Mutating an antibody Fv against an HTH cro/C1-type domain-containing protein

The target, an HTH cro/C1-type domain-containing protein from Alteromonadales: MLDQDEVNALISKNLRAIRLERGYSLQRLGDVLNCSNQQYSLFELNKNRIFAAQLALIADFYGVDIGYFFSE

The starting binder, with VH and VL each numbered sequentially: VH: QVQLKESGPGLVQPSQTLSLTCTVSGFSLTKYFVNWVRQATGRGLEWMGGVEPGDTKLYNSALKSRLTITRDTSKSQVFLKMHSLQSEDTATYYCARIYPPIRGKESNKHAWGQGTTVTVSS VL: DIQMTQSPASLSASLGETVTIECRASEDIFDELAWYQQKPGKSPQLLIYNADKLDTGVPSRFSGSGSGTQYSLKINSLQSEDVASYFCQHGYMDPKTFGGGTKLELK

Backbone model:
């Protein structure tokens, strides 16, 4: 059985990992989602839950399968 | 292993144009942001600009009017061109990846080139 | 642009001492703070990312802390190989500006 808190924490961890690895600023990802740097950073910090459509936009931006964000 | 190496002229005259090349290996330019950073002797680091994996170029606003960054992904090269050089442009120029890979399999240890020194003399 | 103010500009300390270097951002950078070490004649090397995460292979005597606009680098039990300049850098937005640097010397 999946635990929502564990899956949300994993998504947040992967959001930060790919952004840092690719070298993008928080501002750049805020622009992708049409939100502020602060609002985007809260998704990476697991302080706000990201919507599925937002995650799909980010996957498209990076050119990765959306499953990246659910894998370890 | 990740490597970046800067190349270009050591000596340039005022008002001329600087052309530098960053040759990378061990990673793809289509996946990683590459930055240009310079440092005058005995001074701090100045971020000049960079190129995103998707080929968007970003520039320090103070340098933007005379700075052009381009790349050739098939040759694993990033280029810096800066015109209207003056003596205060004398510096060591670095290309760099600023953050290490976290999930990636590529090495995370050698994210900066060794630098190339450029002297602008009258 | 975000201004990064680093202090002190220079610092002398003895082997075995603990030193602290400060970095202040002109606005909240949400922990997007890196620390670099630059030994004389060498290129900078990453020590710490995300304010408090040590890069692989960095000795545990280095630690980072802070949040908001105030960040610190701490070096416990100073060693001779720690003689270097240290720079902070934010990654919150472009341009990703650096602090002015701190030159660390042995007494």
């Amino acid at each position: 059985m999946l635990d929502q808190d564990e899956v949300n924490a994993l998504i947040s961890k992967n959001l930060r990992a790919i952004r840092l690895e690719r070298g993008y600023s928080l501002q750049r990802l805020g622009d992708v989602l049409n939100c502020s740097n602060q609002q985007y950073s809260l998704f990476e910090l697991n302080k706000n839950r990201i919507f599925a459509a937002q995650l799909a936009l980010i996957a498209d931006f990076y050119g990765v399968d959306i499953g990246y964000f659910f894998s370890e | 292993q990740v490597q970046l190496k800067e190349s270009g002229p050591g000596l340039v005259q005022p008002s001329q144009t600087l052309s530098l090349t960053c040759t990378v290996s061990g990673f793809s330019l289509t996946k990683y942001f590459v930055n240009w950073v310079r440092q005058a002797t005995g001074r701090g680091l100045e971020w000049m600009g960079g190129v995103e994996p998707g080929d968007t170029k970003l520039y320090n606003s103070a340098l933007k009017s005379r700075l052009t960054i381009t790349r050739d992904t098939s040759k694993s090269q990033v280029f810096l061109k800066m015109h209207s050089l003056q003596s205060e442009d004398t510096a060591t120029y670095y290309c760099a990846r600023i953050y290490p890979p976290i999930r990636g399999k590529e090495s995370n240890k050698h994210a900066w080139g060794q630098g190339t020194t450029v002297t602008v003399s009258s | 642009d975000i201004q990064m103010t680093q202090s002190p500009a220079s610092l002398s300390a003895s082997l075995g001492e603990t030193v602290t270097i400060e970095c202040r951002a002109s606005e909240d950078i949400f922990d997007e703070l890196a620390w670099y070490q630059q030994k004389p004649g060498k290129s900078p090397q990453l020590l710490i990312y995300n304010a408090d995460k040590l890069d692989t292979g960095v000795p545990s005597r280095f630690s980072g802390s802070g949040s908001g606009t105030q960040y610190s680098l701490k070096i416990n039990s100073l060693q001779s190989e720690d003689v270097a300049s240290y720079f902070c850098q934010h990654g919150y937005m472009d341009p990703k500006t650096f602090g002015g640097g701190t030159k660390l010397e042995l007494k």

All structures and binding outcomes here are computed predictions, untested by experiment.

Q: What happens to binding with Y to G at VH position 99, F to Q at VL 30 and M to I at VL 93?

A: Predicted binding improves, and this mutant becomes the incumbent. VL Q30 trades a ring contact with target Q38 for a hydrogen bond to S41, suggesting that this patch suits a polar partner. VL I93 still meets target Q27, though VL Y92 loses its backbone bond there. VH G99 gives up most contact with target L20.

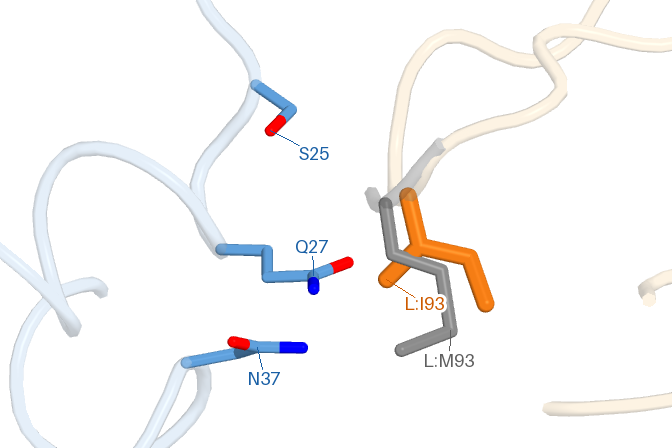
VL M to I at 93 near target S25, Q27 and N37, with the old side chain gray, the new orange and the target blue. Each close-up shows one of several predicted models, with close polar atoms joined by dashes; only those that persist from model to model count as bonds in the text.

Q: If we make F to M at VH position 33, G to L at VH 99 and I to L at VH 102, do we lose affinity?

A: Yes, predicted affinity falls sharply, with no reliable binding arrangement. VH I102 normally fits against target A17, L20 and E21, where leucine's different branching may sit poorly.

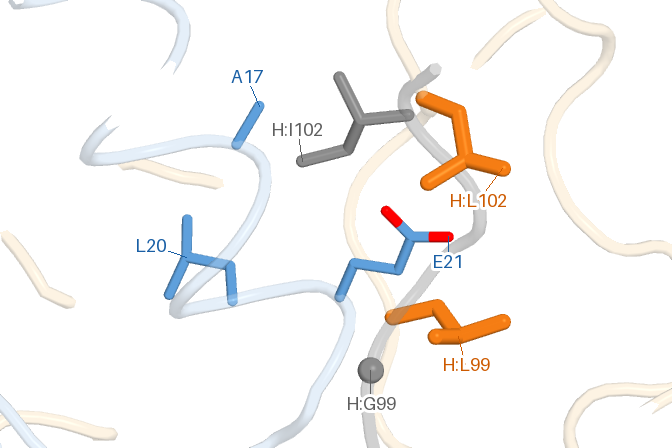
VH I to L at 102 and G to L at 99, near target A17, L20 and E21.

Q: Claim: Q to S at VL position 30, N to G at VL 50 and I to F at VL 93 beat the incumbent. Agree or disagree?

A: Disagree; modelled binding is far worse, and the binder's placement uncertain. Serine may not reach target S41, and glycine has no side chain to cover target L20.

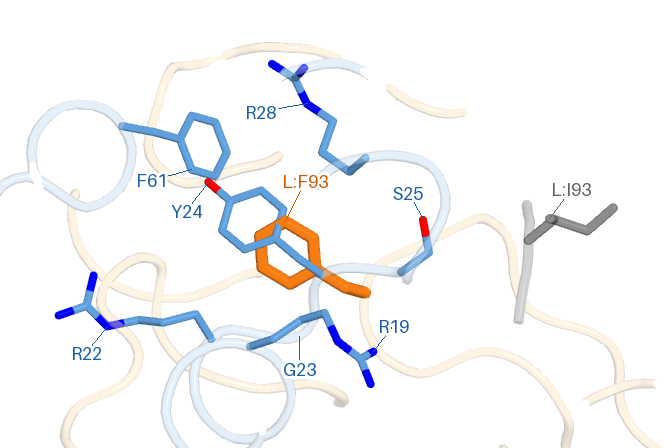
VL I to F at 93, overlaid on the incumbent's pose, with target G23, Y24 and S25.

Q: Were the binder to carry Y to L at VH position 32, G to F at VH 104 and G to S at VL 91, how would it fare?

A: Worse than the incumbent, by prediction. VH L32 lets go of target E21 and R22, and VH F104 loses glycine's backbone bond to E21. VH K31, I102 and R103 also shed hydrogen bonds. VL S91 only grazes target S25, and a new salt bridge from VL E32 to target R16 apparently cannot compensate.

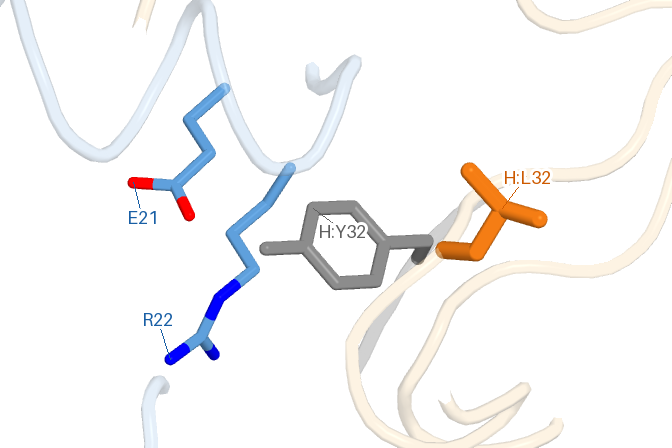
VH Y to L at 32, near target E21 and R22.

Q: What happens with P to W at VH position 53, I to L at VH 102 and I to T at VL 93?

A: Predicted binding deteriorates badly, leaving no dependable complex. Bulky tryptophan may not fit where compact VH P53 rests against target Y24.

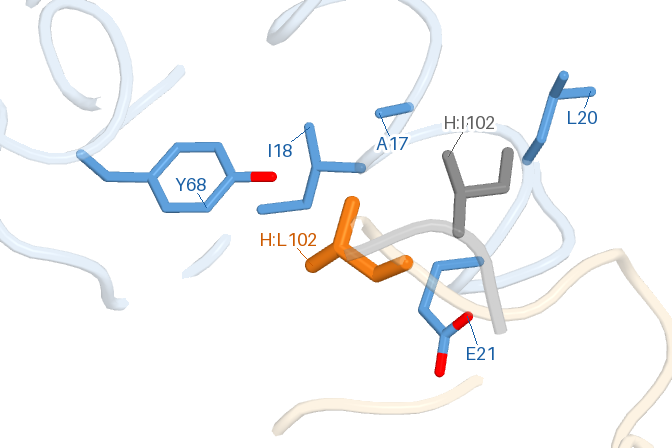
VH I to L at 102, near target A17, L20 and E21.

Q: Do we lose affinity with K to N at VH position 31, R to N at VH 103 and Y to W at VL 92?

A: Yes, a large loss is predicted, with the geometry unresolved. VH R103 hydrogen-bonds to target N14, S71 and the Y68 backbone, a span probably beyond the shorter asparagine.

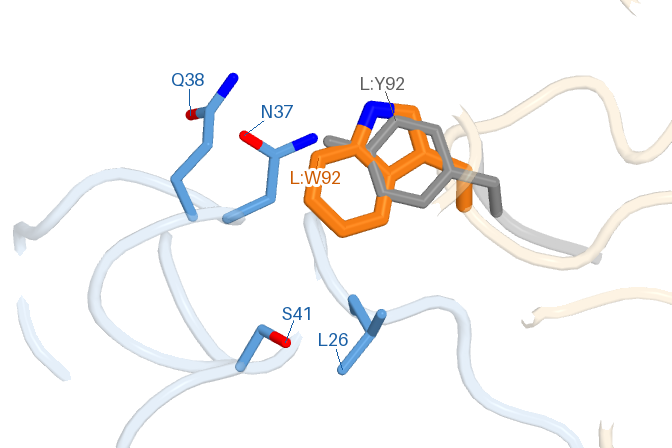
VL Y to W at 92, near target L26, N37 and Q38.

Q: Claim: K to R at VH position 31, P to T at VH 53 and P to F at VH 101 improve binding. Agree or disagree?

A: Disagree; computed binding is far weaker, and no clear arrangement emerges. VH P53 touches target Y24 and VH P101 skims E21. Replacing these rigid prolines may loosen their loops.

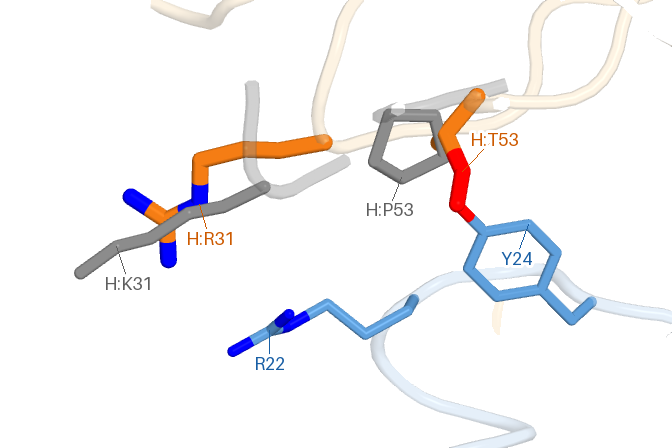
VH P to T at 53 and K to R at 31, near target R22 and Y24.

Q: How would the binder fare with E to W at VH position 52, I to L at VH 98 and E to F at VL 32?

A: Far worse, the prediction says, without a trustworthy fit. The incumbent has salt bridges from VH E52 to target R28 and from VL E32 to target R19, which uncharged rings cannot form.

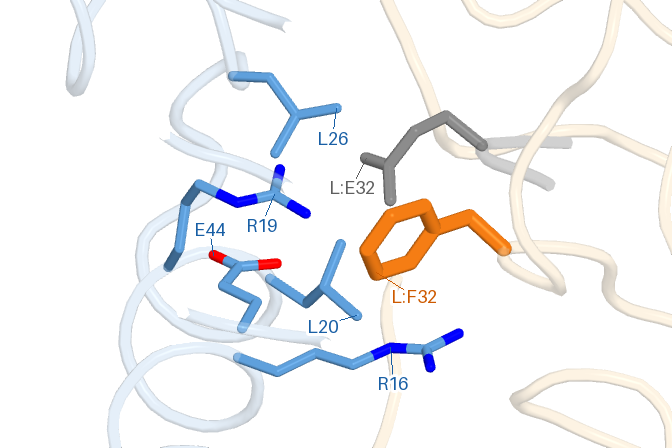
VL E to F at 32, near target R19, L26 and E44.

Q: What happens with K to D at VH position 31, F to D at VH 33 and G to Y at VH 99?

A: Expected binding drops steeply, and the binder finds no settled position. The starting design accommodates VH Y99, so suspicion leans toward the aspartates, despite the positive target R22 nearby.

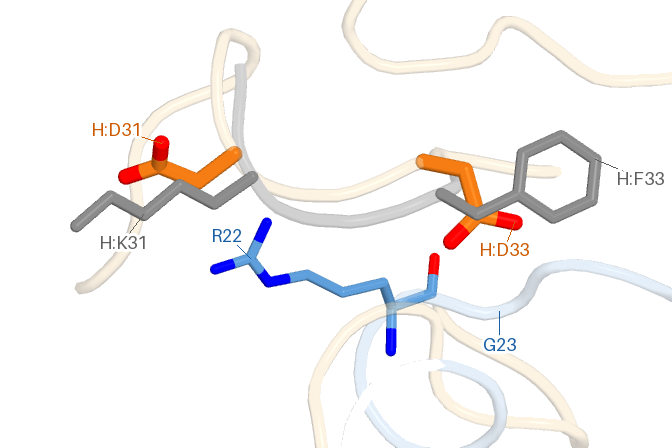
VH K to D at 31 and F to D at 33, overlaid on the incumbent's pose, near target R22 and G23.

Q: If we make G to L at VH position 99, N to W at VL 50 and Y to M at VL 92, do we lose affinity?

A: Yes, modelled affinity plunges, and the new contacts are uncertain. Leucine and tryptophan may crowd target L20, while methionine lacks the hydroxyl of VL Y92, which bonds to target Q38.

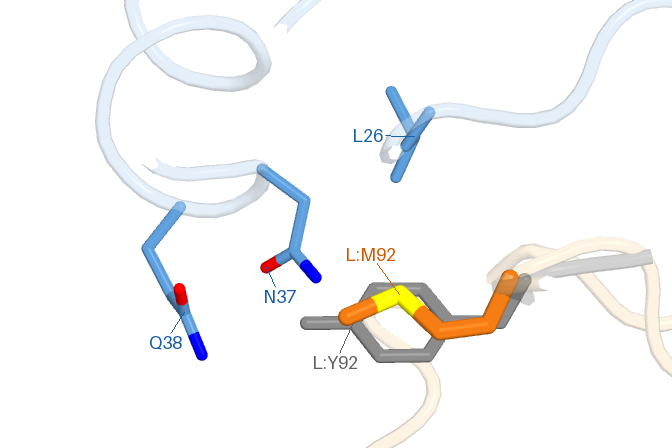
VL Y to M at 92, near target L26, N37 and Q38.

Q: Claim: R to T at VH position 103, Y to F at VL 92 and I to Y at VL 93 make a better binder. Agree or disagree?

A: Disagree; it is predicted to bind far worse, in no definite orientation. Threonine probably cannot reproduce arginine's bonds to target N14 and S71, though the VL mutations may also contribute.

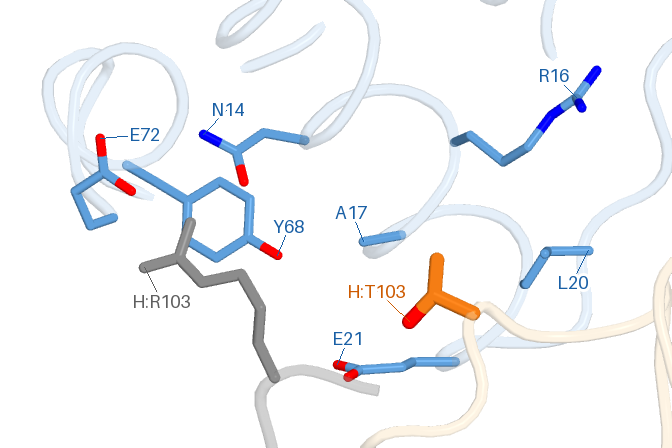
VH R to T at 103, overlaid on the incumbent's pose, near target N14, E21 and Y68.

Q: Were the binder to carry Y to F at VH position 32, F to H at VH 33 and I to L at VL 93, how would it fare?

A: It is expected to fare far worse, with no reliable placement. These are modest changes beside target E21, R22, G23 and Q27, and the old contacts do not explain so large a loss.

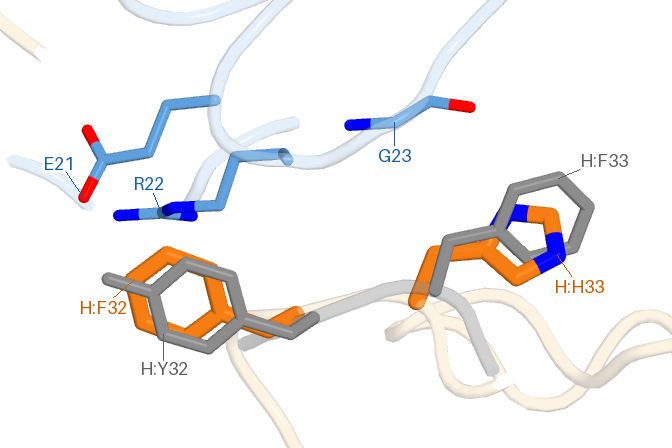
VH F to H at 33 and Y to F at 32, near target E21, R22 and G23.

Q: What happens with P to Y at VH position 53, N to D at VL 50 and D to E at VL 94?

A: Predicted binding deteriorates greatly, and the complex is ill defined. Tyrosine may crowd target Y24, and VL D50 would put a charge against hydrophobic target L20.

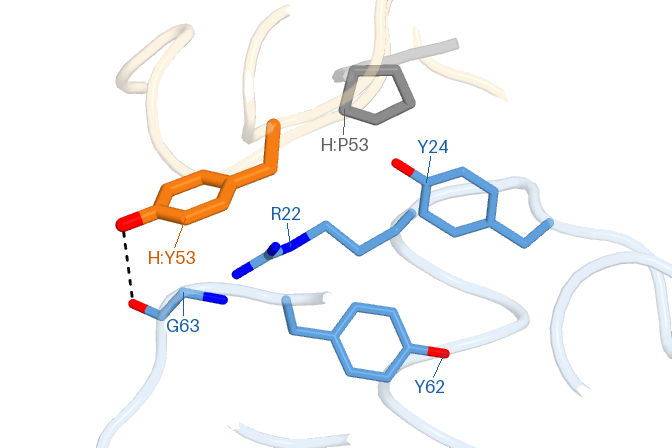
VH P to Y at 53, near target R22, Y24 and Y62.

Q: Do we lose affinity with Y to H at VH position 32, Y to L at VL 92 and K to R at VL 96?

A: No, predicted affinity rises greatly, and this mutant becomes the incumbent. VH H32 exchanges packing for a hydrogen bond to the target E21 backbone. VL R96 bonds to the backbone of target G23, which lysine only brushes. VL L92 keeps contact with target L26, drops the Q38 bond and restores the backbone bond to Q27. VL Q30 now also reaches target L26, N37 and Q38, perhaps using room that tyrosine vacates. No single mutation can take the credit.

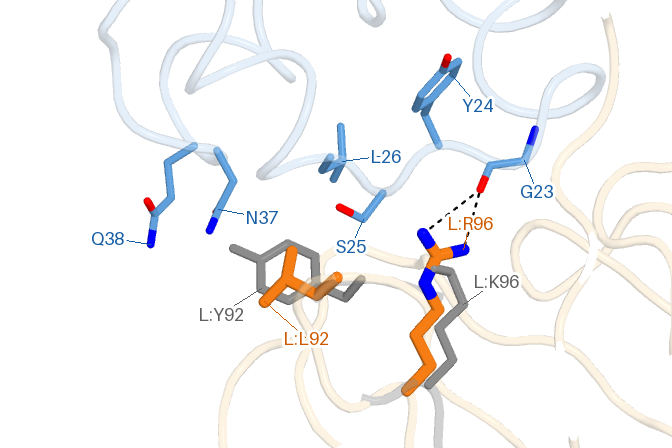
VL Y to L at 92 and K to R at 96, near target G23, L26 and N37.

Q: Claim: K to T at VH position 31, R to Y at VH 103 and R to E at VL 96 beat the new incumbent. Agree or disagree?

A: Disagree; computed binding is far worse, with no convincing fit. Glutamate cannot donate arginine's hydrogen bond to target G23, and tyrosine probably disrupts the network around target N14.

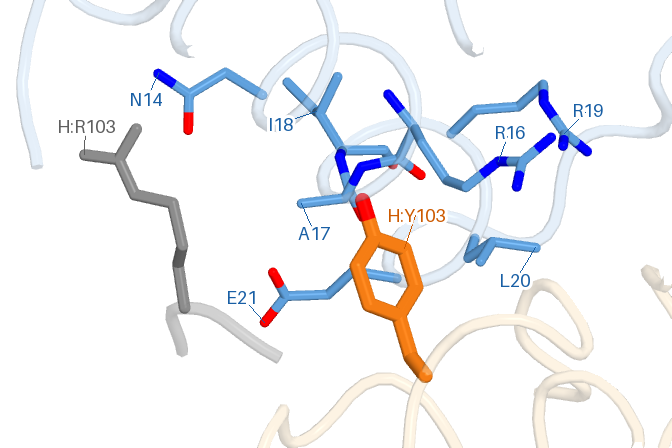
VH R to Y at 103, overlaid on the incumbent's pose, near target N14, A17 and E21.

Q: How would the binder fare with E to F at VH position 52, P to I at VH 100 and I to V at VH 102?

A: Far worse, by prediction. VH V102 keeps contact with target A17 and L20, and VH I100 adds packing and a backbone bond at L20. But VH F52, while still touching target Y24, loses the R28 salt bridge, and VH R103 and G104 lose their backbone bonds to target E21. These polar losses seem to outweigh the gains.

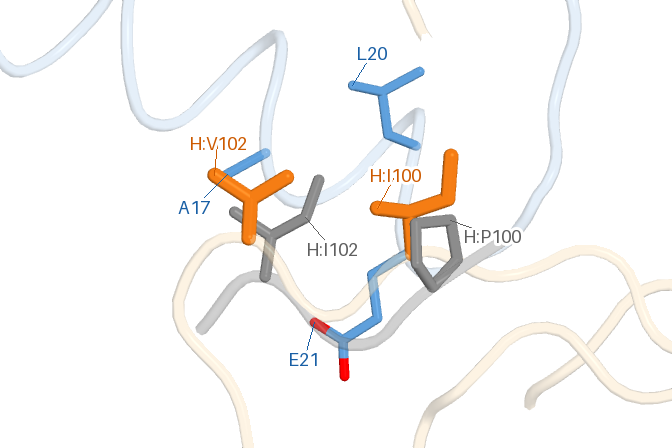
VH I to V at 102 and P to I at 100, near target A17, L20 and E21.

Q: What happens with E to F at VH position 52, G to D at VH 54 and K to Y at VH 105?

A: Modelled binding falls heavily, and the binder cannot be placed reliably. VH G54 and K105 hardly engage the target, so losing the bridge to target R28 is again a plausible cause.

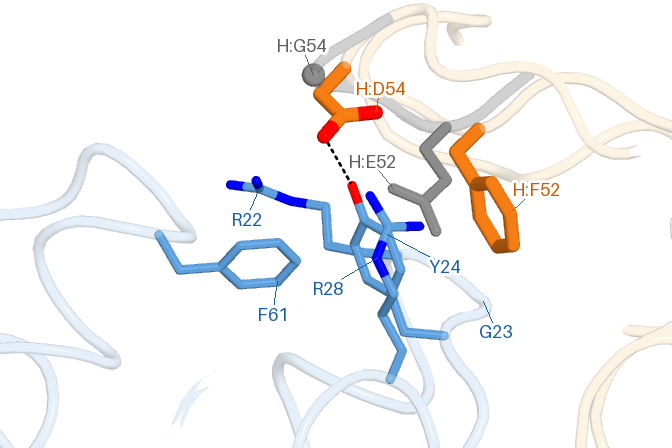
VH E to F at 52 and G to D at 54, near target Y24 and R28.

The best design carries VH H32 and G99 with VL Q30, L92, I93 and R96. Its interface is confidently modelled, and it is predicted to bind far better than the start: VH: QVQLKESGPGLVQPSQTLSLTCTVSGFSLTKHFVNWVRQATGRGLEWMGGVEPGDTKLYNSALKSRLTITRDTSKSQVFLKMHSLQSEDTATYYCARIGPPIRGKESNKHAWGQGTTVTVSS VL: DIQMTQSPASLSASLGETVTIECRASEDIQDELAWYQQKPGKSPQLLIYNADKLDTGVPSRFSGSGSGTQYSLKINSLQSEDVASYFCQHGLIDPRTFGGGTKLELK

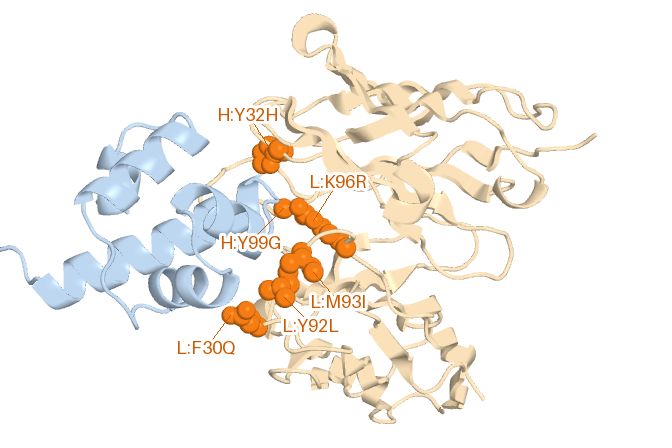
The final complex, with the target pale blue, the binder pale orange and side chains that differ from the start as orange spheres.

The predictions favor a binder that hydrogen-bonds along target E21, R22 and G23, using histidine at VH 32, arginine at VL 96 and the backbones of VH K31, F33, R103 and G104. They favor acidic side chains at VH 52 and VL 32 facing target R28 and R19, a long arginine at VH 103 reaching target N14, Y68 and S71, and a polar amide at VL 30 for target N37 and S41. Aliphatic side chains supply packing, with VH I102 against target A17 and L20, and VL L92 and I93 against target L26 and Q27.

They disfavor mutants that replace those acids with rings, remove VH R103 or the prolines at VH 53, 100 and 101, or enlarge VH G99 or G104. Replacements at VH K31, F33 and I102 and at VL N50 also appear only in poorer mutants. Because the mutations come in groups, each preference for a single position remains an inference.